Target, an RNase A-like domain-containing protein from Pseudomonas: MSTHEAQGGHLIIKHIGRTDTQLAQGLQAEPHIPAASTFSDRAGAEAAVSEALKVNAQKVQDFLSSKKSKTTITHHLNQPVGVSLLSGATHPQPALKLLLVLKKDPKLPLGYFLLTGFPEL

Starting minibinder: MLDLYRRVVDEFRATGDKKWALTAVKEMREKVEEEDGDGDDDEEDAEFFRYASQFMKMIEMMSQ

A model of the two together, with the target as the first chain:
């Protein structure tokens, strides 16, 4: 279960369970992006996000104490979290990394929410 | 910010200048990280981070 989606971080939903056709359509619609990616399913995405935030807890605390409004967290998993289709490729590749974008919101219990997140190679 | 990102990508495609392109996108990302938005730009900022991060990763992979 994603507590971040419950706190208004719903933009990450756009990157869950997309098909190869949907990934290719995304690249066609925006020719300036080098890759389109998707988490394979919601349960896997939530587990990967939870692990990334847990492992990077110090960076999250440093971010909350900083003057920055937003920050990124990258995390490498021991198993694929989704796939990424590179521009010009015919087949997506398994992605073992993810990137999260955190945005401060002092009104929320955690003090932040996930602005977005997606798998990357 | 997305229009500026697209211009950087177009220029990189024309010149092949990896160092300039990385510098430009990193500076744009730093500005977006520091800006205290009121939430009106969240969707655009999310897209910018996705595009910029994937672009920088692509250039870094090309340098190996």
């Amino acid at each position: 279960m994603s507590t971040h989606e419950a706190q208004g971080g719903h933009l990450i939903i756009k990157h869950i369970g997309r098909t190869d056709t949907q990934l290719a359509q995304g690249l066609q619609a925006e020719p300036h992006i080098p890759a389109a990616s998707t988490f394979s399913d919601r349960a896997g995405a939530e587990a990967a996000v939870s692990e990334a935030l847990k492992v990077n807890a110090q960076k999250v605390q440093d971010f909350l104490s900083s003057k920055k409004s937003k920050t990124t967290i990258t995390h490498h998993l021991n198993q694929p979290v989704g796939v990424s289709l590179l521009s010009g490729a015919t087949h997506p590749q398994p992605a073992l990394k993810l990137l999260l974008v955190l945005k401060k919101d002092p009104k929320l219990p955690l003090g932040y929410f996930l602005l977005t997140g997606f798998p990357e190679l | 910010m997305l229009d500026l990102y697209r211009r950087v990508v177009d220029e990189f495609r024309a010149t092949g200048d990896k160092k300039w392109a990385l510098t430009a996108v990193k500076e744009m990302r730093e500005k977006v990280e520091e800006e205290d938005g009121d939430g009106d730009d969240d969707e655009e900022d999310a897209e910018f981070f996705r595009y910029a991060s994937q672009f920088m990763k692509m250039i870094e992979m090309m340098s190996q």

All structures and binding effects here are predicted by computation rather than measured in a laboratory.

## Mutant 1

Q: What do Asp38Pro and Gln54His do to the starting binder, our first incumbent?

A: Predicted binding is essentially unchanged, so neither is kept. Loop position 38 has no lasting target contact either way. In helix 3, histidine preserves glutamine's contacts with the target's Pro34 and Phe118 and adds Ala35, apparently an even trade.

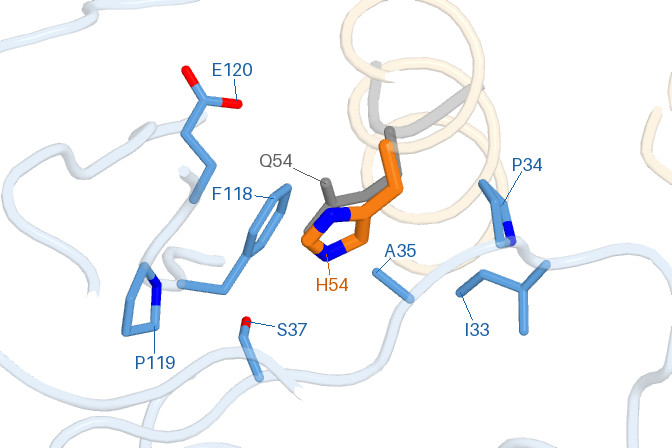
Gln54His near the target's Pro34, Ala35 and Phe118, with the old side chain gray, the new one orange and target residues blue. Each close-up shows one of several predicted models, with close polar atoms joined by dashes; the discussion ignores those that don't recur across predictions.

## Mutant 2

Q: How does the binder respond to Arg13Leu and Phe49Asp?

A: Predicted binding is much weaker. Leucine cannot make helix 1 Arg13's hydrogen bond to the target's Pro31 backbone. Phe49, in helix 3, lies against the target's Lys70, Thr72 and Val101, while aspartate reaches only Val101. A small charged group probably suits this patch poorly, though either mutation could be responsible.

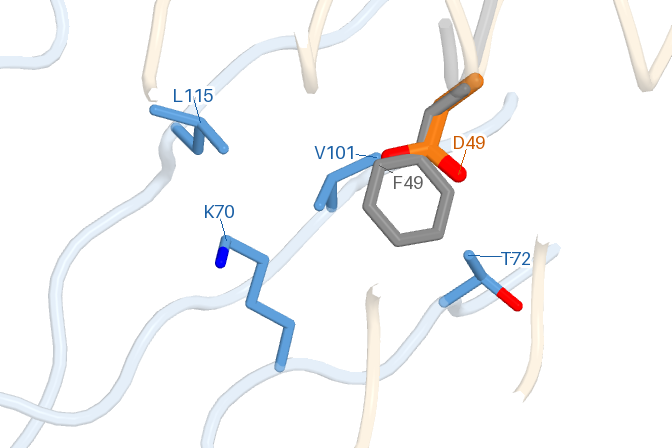
Phe49Asp with the target's Lys70, Thr72, Val101 and Leu115.

## Mutant 3

Q: What happens with Asp42Tyr and Tyr51Lys, both in helix 3?

A: The modelled interaction gets far weaker. Tyr42 still meets the target's Leu115 but lacks aspartate's salt bridge to Lys103. Lys51 stays against the target's Ile33 and pairs with its Glu30, while the binder's Arg6 loses that same partner. The new salt bridge may merely displace an old one.

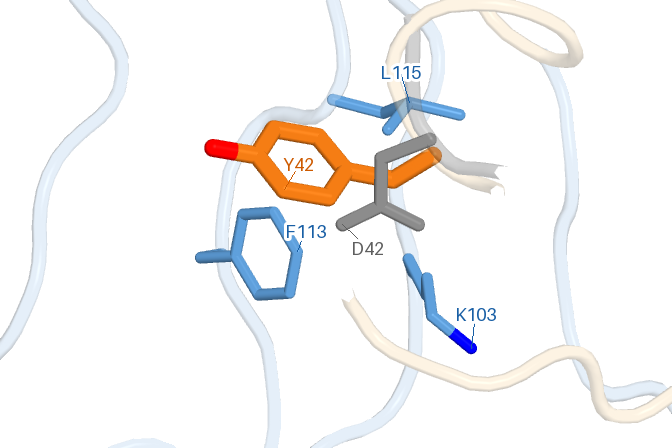
Asp42Tyr with the target's Lys103, Phe113 and Leu115.

## Mutant 4

Q: And if Asp42Tyr is paired with Glu33His?

A: The calculation strongly disfavors the pair. His33, in helix 2, retains backbone hydrogen bonds to the target's Ser69 and Lys70 but loses glutamate's salt bridge to Lys68. Tyr42 touches the target's Lys103, Phe113 and Leu115 without pairing charges. The extra ring contact seems a poor exchange for acids that complement lysines.

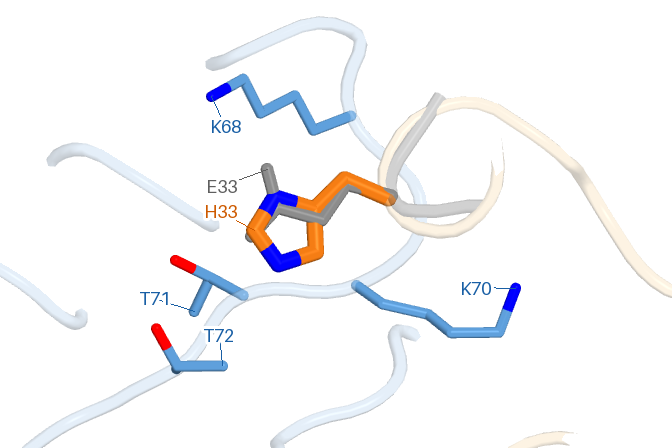
Glu33His with the target's Lys68, Lys70, Thr71 and Thr72.

## Mutant 5

Q: What is the effect of Glu35Gln and Glu43Leu?

A: The modelled interaction stays about the same, and the incumbent remains. Loop residue 35 bonds to the target's Ser69 and Lys70 through its backbone, which glutamine preserves. In helix 3, Leu43 only grazes the target's Leu11 and Lys14, so Glu43's salt bridge to Lys14 appears dispensable.

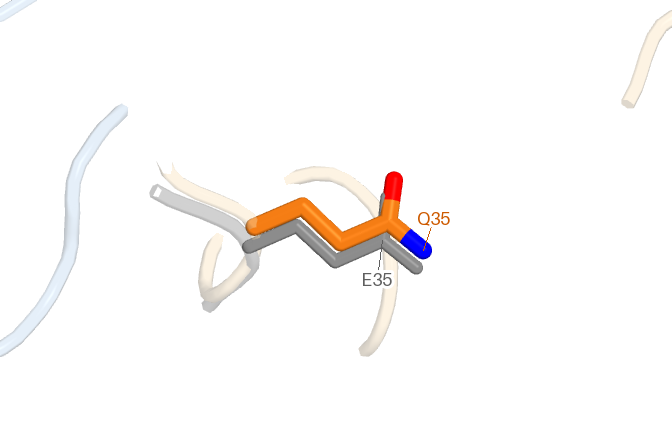
Glu35Gln, with no target residue close enough to be drawn.

## Mutant 6

Q: How does Ala46Leu fare alongside Tyr51Lys?

A: Together they are predicted to weaken binding greatly. Leu46, in helix 3, meets the same target residues as alanine, Leu115 and Thr116, so its bulk wins no new partner. Lys51 again pairs with the target's Glu30 as the binder's Arg6 lets go. That repetition casts suspicion on Lys51 without clearing Leu46.

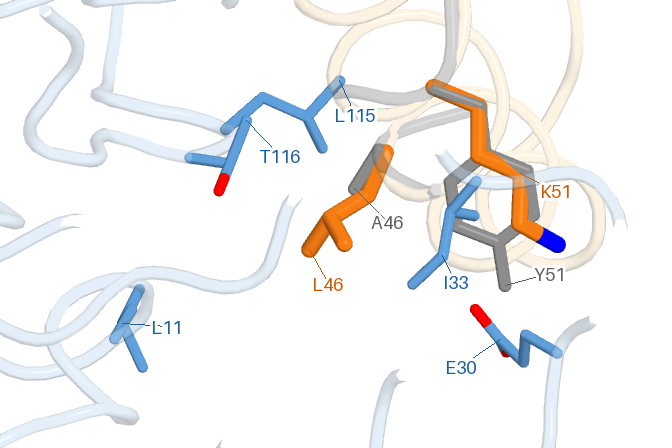
Tyr51Lys and Ala46Leu with the target's Leu11, Glu30, Ile33, Leu115 and Thr116.

## Mutant 7

Q: What follows from Arg6Gln and Lys57Ser?

A: Predicted binding is weaker. Gln6, in helix 1, still rests against the target's His32 but cannot form a salt bridge with Glu30. Ser57, in helix 3, escapes the like charge of the target's Lys97 and still bonds to the Leu121 backbone, but no longer lies against Glu120 and Leu121. Either loss could outweigh that relief.

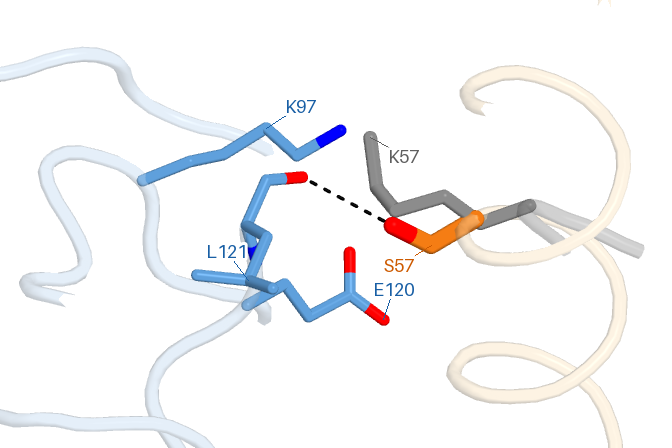
Lys57Ser with the target's Lys97, Glu120 and Leu121.

## Mutant 8

Q: What about Glu33Tyr with Tyr51Trp?

A: This is computed to be highly unfavorable. Tyr33 gains contact with the target's Thr71 and Thr72, hydrogen bonding to the latter, but forfeits the Lys68 salt bridge. Trp51 keeps the target's Ile33 and loses Glu30. Helix 1 also loses polar links to the target's Glu30 and His32, suggesting that the larger rings disturb the wider fit.

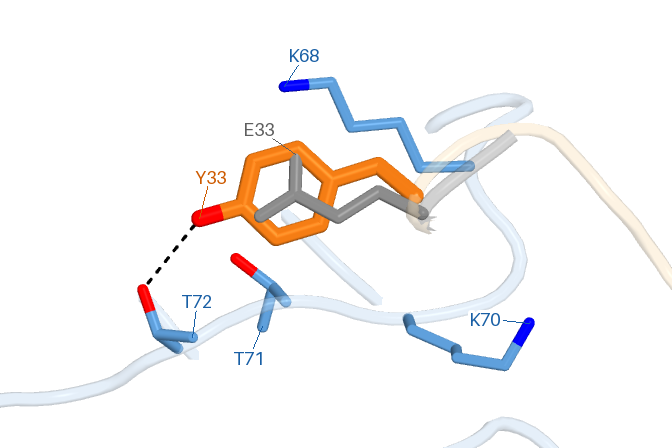
Glu33Tyr with the target's Lys68, Lys70, Thr71 and Thr72.

## Mutant 9

Q: What comes of Arg50Glu and Met58Lys, both in helix 3?

A: Predicted binding is stronger, and this mutant becomes the incumbent. Glu50 keeps arginine's contacts with the target's His15 and Phe118 and adds a hydrogen bond to His15, whose ring can donate to a carboxylate. Lys58 trades methionine's contact with the target's Pro34 for a hydrogen bond to the Ser87 backbone. Either new bond may explain the gain.

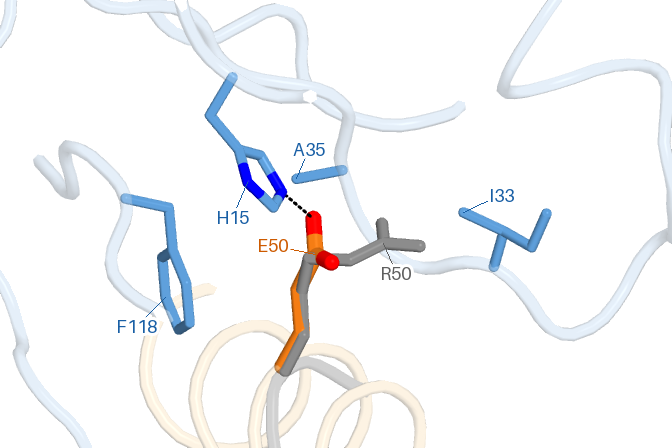
Arg50Glu with the target's His15, Ile33, Ala35 and Phe118.

## Mutant 10

Q: How do Gln54His and Lys57Thr affect the new incumbent?

A: They are computed to be roughly neutral and are not kept. His54 retains glutamine's hydrogen bond to the target's Ser37, drops the one to the Pro119 backbone and reaches Glu120. Thr57 still touches the target's Leu121, losing its backbone bond there and the Glu120 salt bridge, but also the repulsion from Lys97. These effects may cancel.

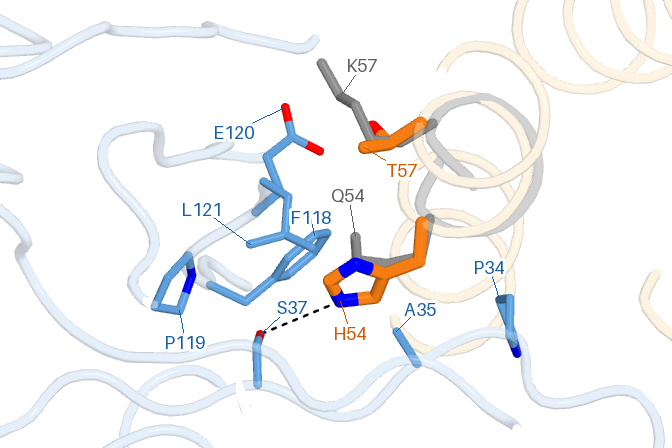
Gln54His and Lys57Thr near the target's Pro34, Ser37, Phe118, Glu120 and Leu121.

## Mutant 11

Q: What do Glu50Ser and Tyr51Gly do?

A: The modelled interaction gets weaker. Ser50 still meets the target's Phe118 but loses His15, hydrogen bond included. Gly51 hardly reaches the target's Ile33 and Pro34, which tyrosine covered. Both residues are probably too short, and glycine may also loosen the helix.

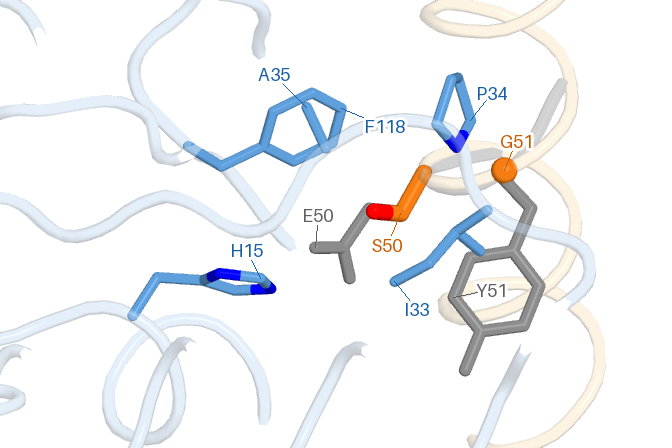
Glu50Ser and Tyr51Gly with the target's His15, Ile33, Pro34, Ala35 and Phe118.

## Mutant 12

Q: How does Tyr5Pro combine with Asp42Tyr?

A: The pair is heavily disfavored by the calculation. Tyr5 lies against the target's His32 and bonds to its backbone; proline does neither and may distort helix 1, where Arg6, Val9 and Asp10 also lose contacts. Tyr42 again sacrifices the salt bridge to the target's Lys103, though it is never tested alone.

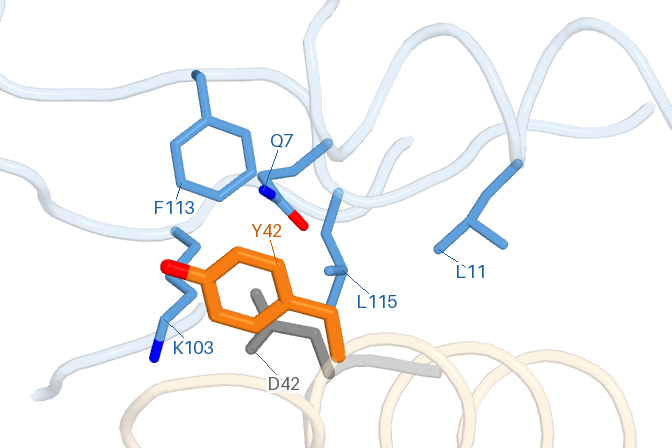
Asp42Tyr near the target's Lys103, Phe113 and Leu115.

## Mutant 13

Q: What happens in helix 2 with Arg29His and Glu33Ile?

A: Predicted binding is far weaker. Position 29 only brushes the target with either side chain. Ile33 keeps backbone bonds to the target's Ser69 and Lys70 and touches Lys68, but cannot pair with its charge. Histidine and tyrosine lost that salt bridge too, which suggests the acid matters.

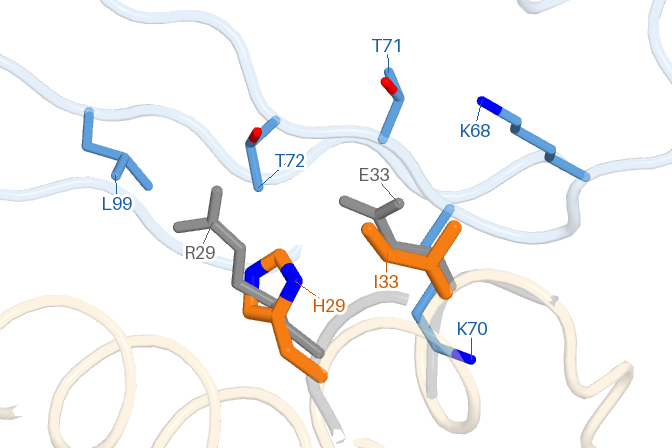
Glu33Ile and Arg29His near the target's Lys68, Lys70 and Thr72.

## Mutant 14

Q: What is the result of Gly37Leu and Met61Ile?

A: The modelled interaction gets stronger, making this the incumbent. Loop residue Gly37 scarcely reached the target's Lys103, whereas leucine nestles against Ser69, Lys103 and Lys104, plausibly using the lysines' hydrocarbon stems. Ile61, in helix 3, touches the target's Leu121 as methionine did. The binder's Glu35 also gains a salt bridge to the target's Lys70. Leu37 is the likelier contributor, but is not isolated.

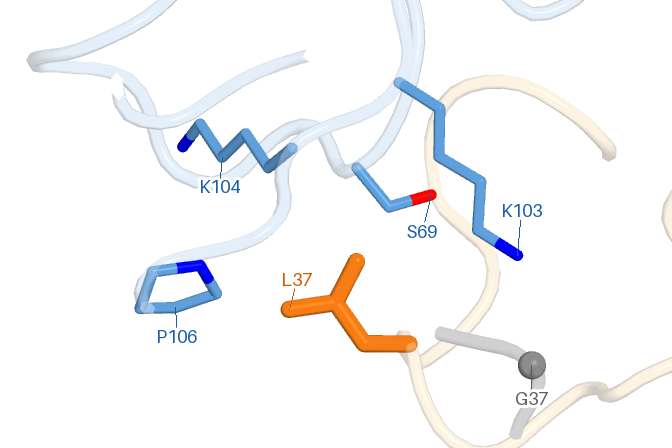
Gly37Leu with the target's Ser69, Lys103, Lys104 and Pro106.

## Mutant 15

Q: How does this incumbent take Glu35Ile and Gln54His?

A: They are predicted to weaken binding sharply. Ile35 loses the backbone bond to the target's Ser69 and the salt bridge to Lys70. His54 loses hydrogen bonds to the target's Ser37 and Pro119, and the binder's Tyr5 and Arg6 shed contacts too. Since His54 appeared in neutral mutants earlier, Ile35 is the likelier cause.

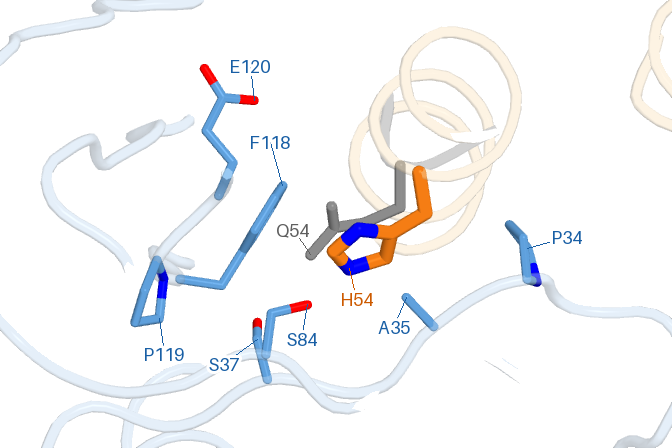
Gln54His near the target's Pro34, Ala35, Ser37, Phe118 and Pro119.

## Mutant 16

Q: And Glu35Ile together with Glu34Met?

A: Again, predicted binding is much weaker. Position 34, ending helix 2, only skims the target before and after. Ile35 loses the same links to the target's Ser69 and Lys70, and helix 1 again loses contacts. Glutamine was tolerated at 35 in an earlier design, so isoleucine's branched, nonpolar shape may matter beyond the lost charge.

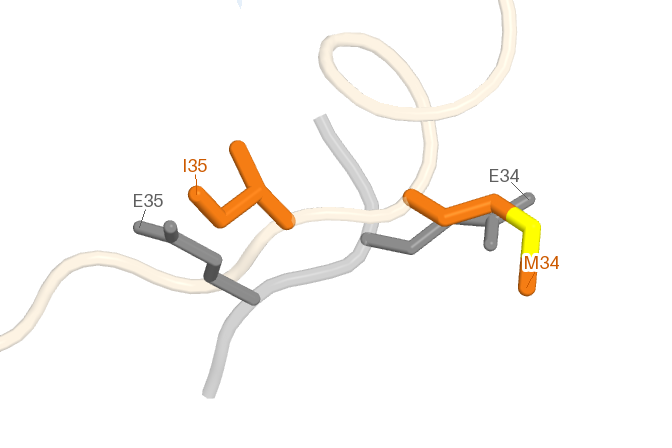
Glu35Ile and Glu34Met, with the old binder laid onto the new pose and no target residue close enough to be drawn.

## Mutant 17

Q: What do Leu37Arg and Phe55Tyr bring?

A: The calculation disfavors them by a wide margin. Arg37 makes a backbone hydrogen bond to the target's Lys103 but gives up leucine's fit against Ser69, Lys103 and Lys104, perhaps repelled by the lysines. Tyr55, in helix 3, scarcely meets the target's Pro34, where phenylalanine rested. The binder's Glu35 also loses its salt bridge.

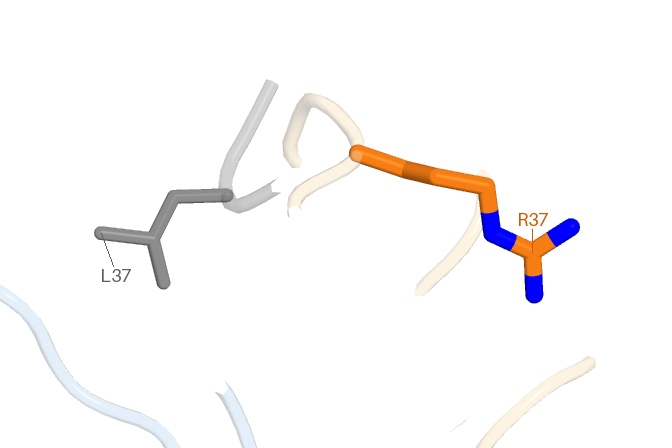
Leu37Arg, with the old binder laid onto the new pose and no target residue close enough to be drawn.

## Mutant 18

Q: How do Glu50His and Gln54Phe fare?

A: The modelled interaction gets much weaker. His50 remains against the target's His15 and Phe118 without the hydrogen bond. Phe54 spreads onto the target's Ser84, Leu86 and Glu120 but cannot make glutamine's bonds to Ser37 and Pro119. The binder's Phe55 and Ile61 lose their contacts, hinting that the ring crowds helix 3.

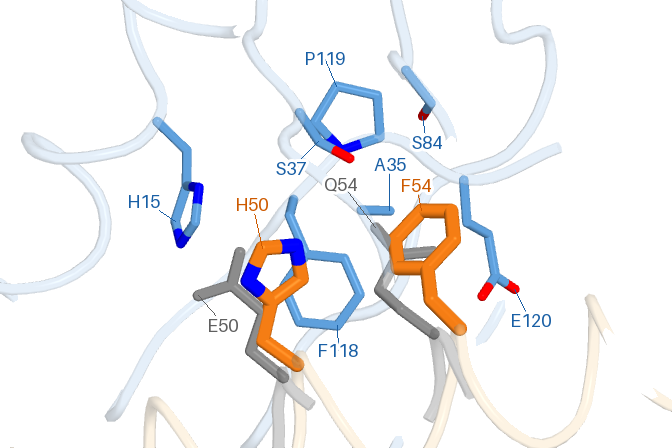
Gln54Phe and Glu50His near the target's His15, Ser37, Ser84, Phe118 and Pro119.

## What the predictions favor

The best design overall is mutant 14, which carries Gly37Leu, Arg50Glu, Met58Lys and Met61Ile: MLDLYRRVVDEFRATGDKKWALTAVKEMREKVEEEDLDGDDDEEDAEFFEYASQFMKKIEIMSQ

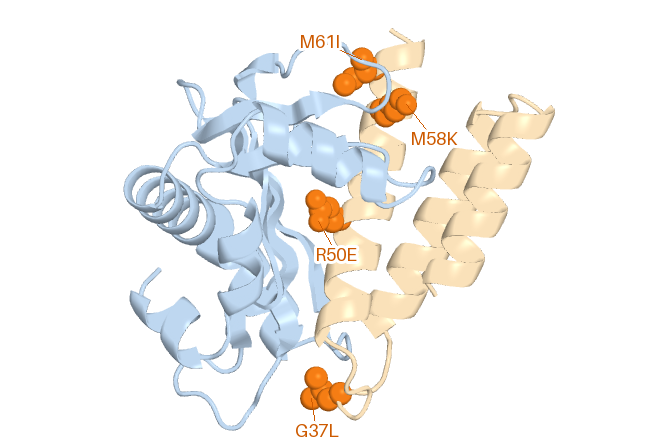
The final complex, with the target pale blue, the binder pale orange and side chains that differ from the start as orange spheres.

Because mutations came in pairs, preferences at single positions are inferences. Along the target's lysines, the predictions favor binder acids at 33 for Lys68 and at 42 for Lys103, a polar residue at 35, and leucine at 37 against Lys103 and Lys104. The binder's Asp45 also pairs with the target's Lys70, but is untested.

In helix 3, they favor Phe49 against the target's Thr72 and Val101, and Tyr51 and Phe55 around its Pro34. Hydrogen bonds suit the neighboring positions: binder Glu50 to the target's His15, Gln54 to its Ser37, and Lys58 to its Ser87 backbone. In helix 1, they favor keeping Tyr5 and Arg6 for the target's His32 and Glu30. Binder positions 38, 43 and 57 appear more tolerant.

The predictions argue against replacing the acids at 33 and 42, proline at 5, isoleucine at 35, arginine at 37, aspartate at 49, lysine at 51, and large rings that add contact at the cost of salt bridges or hydrogen bonds.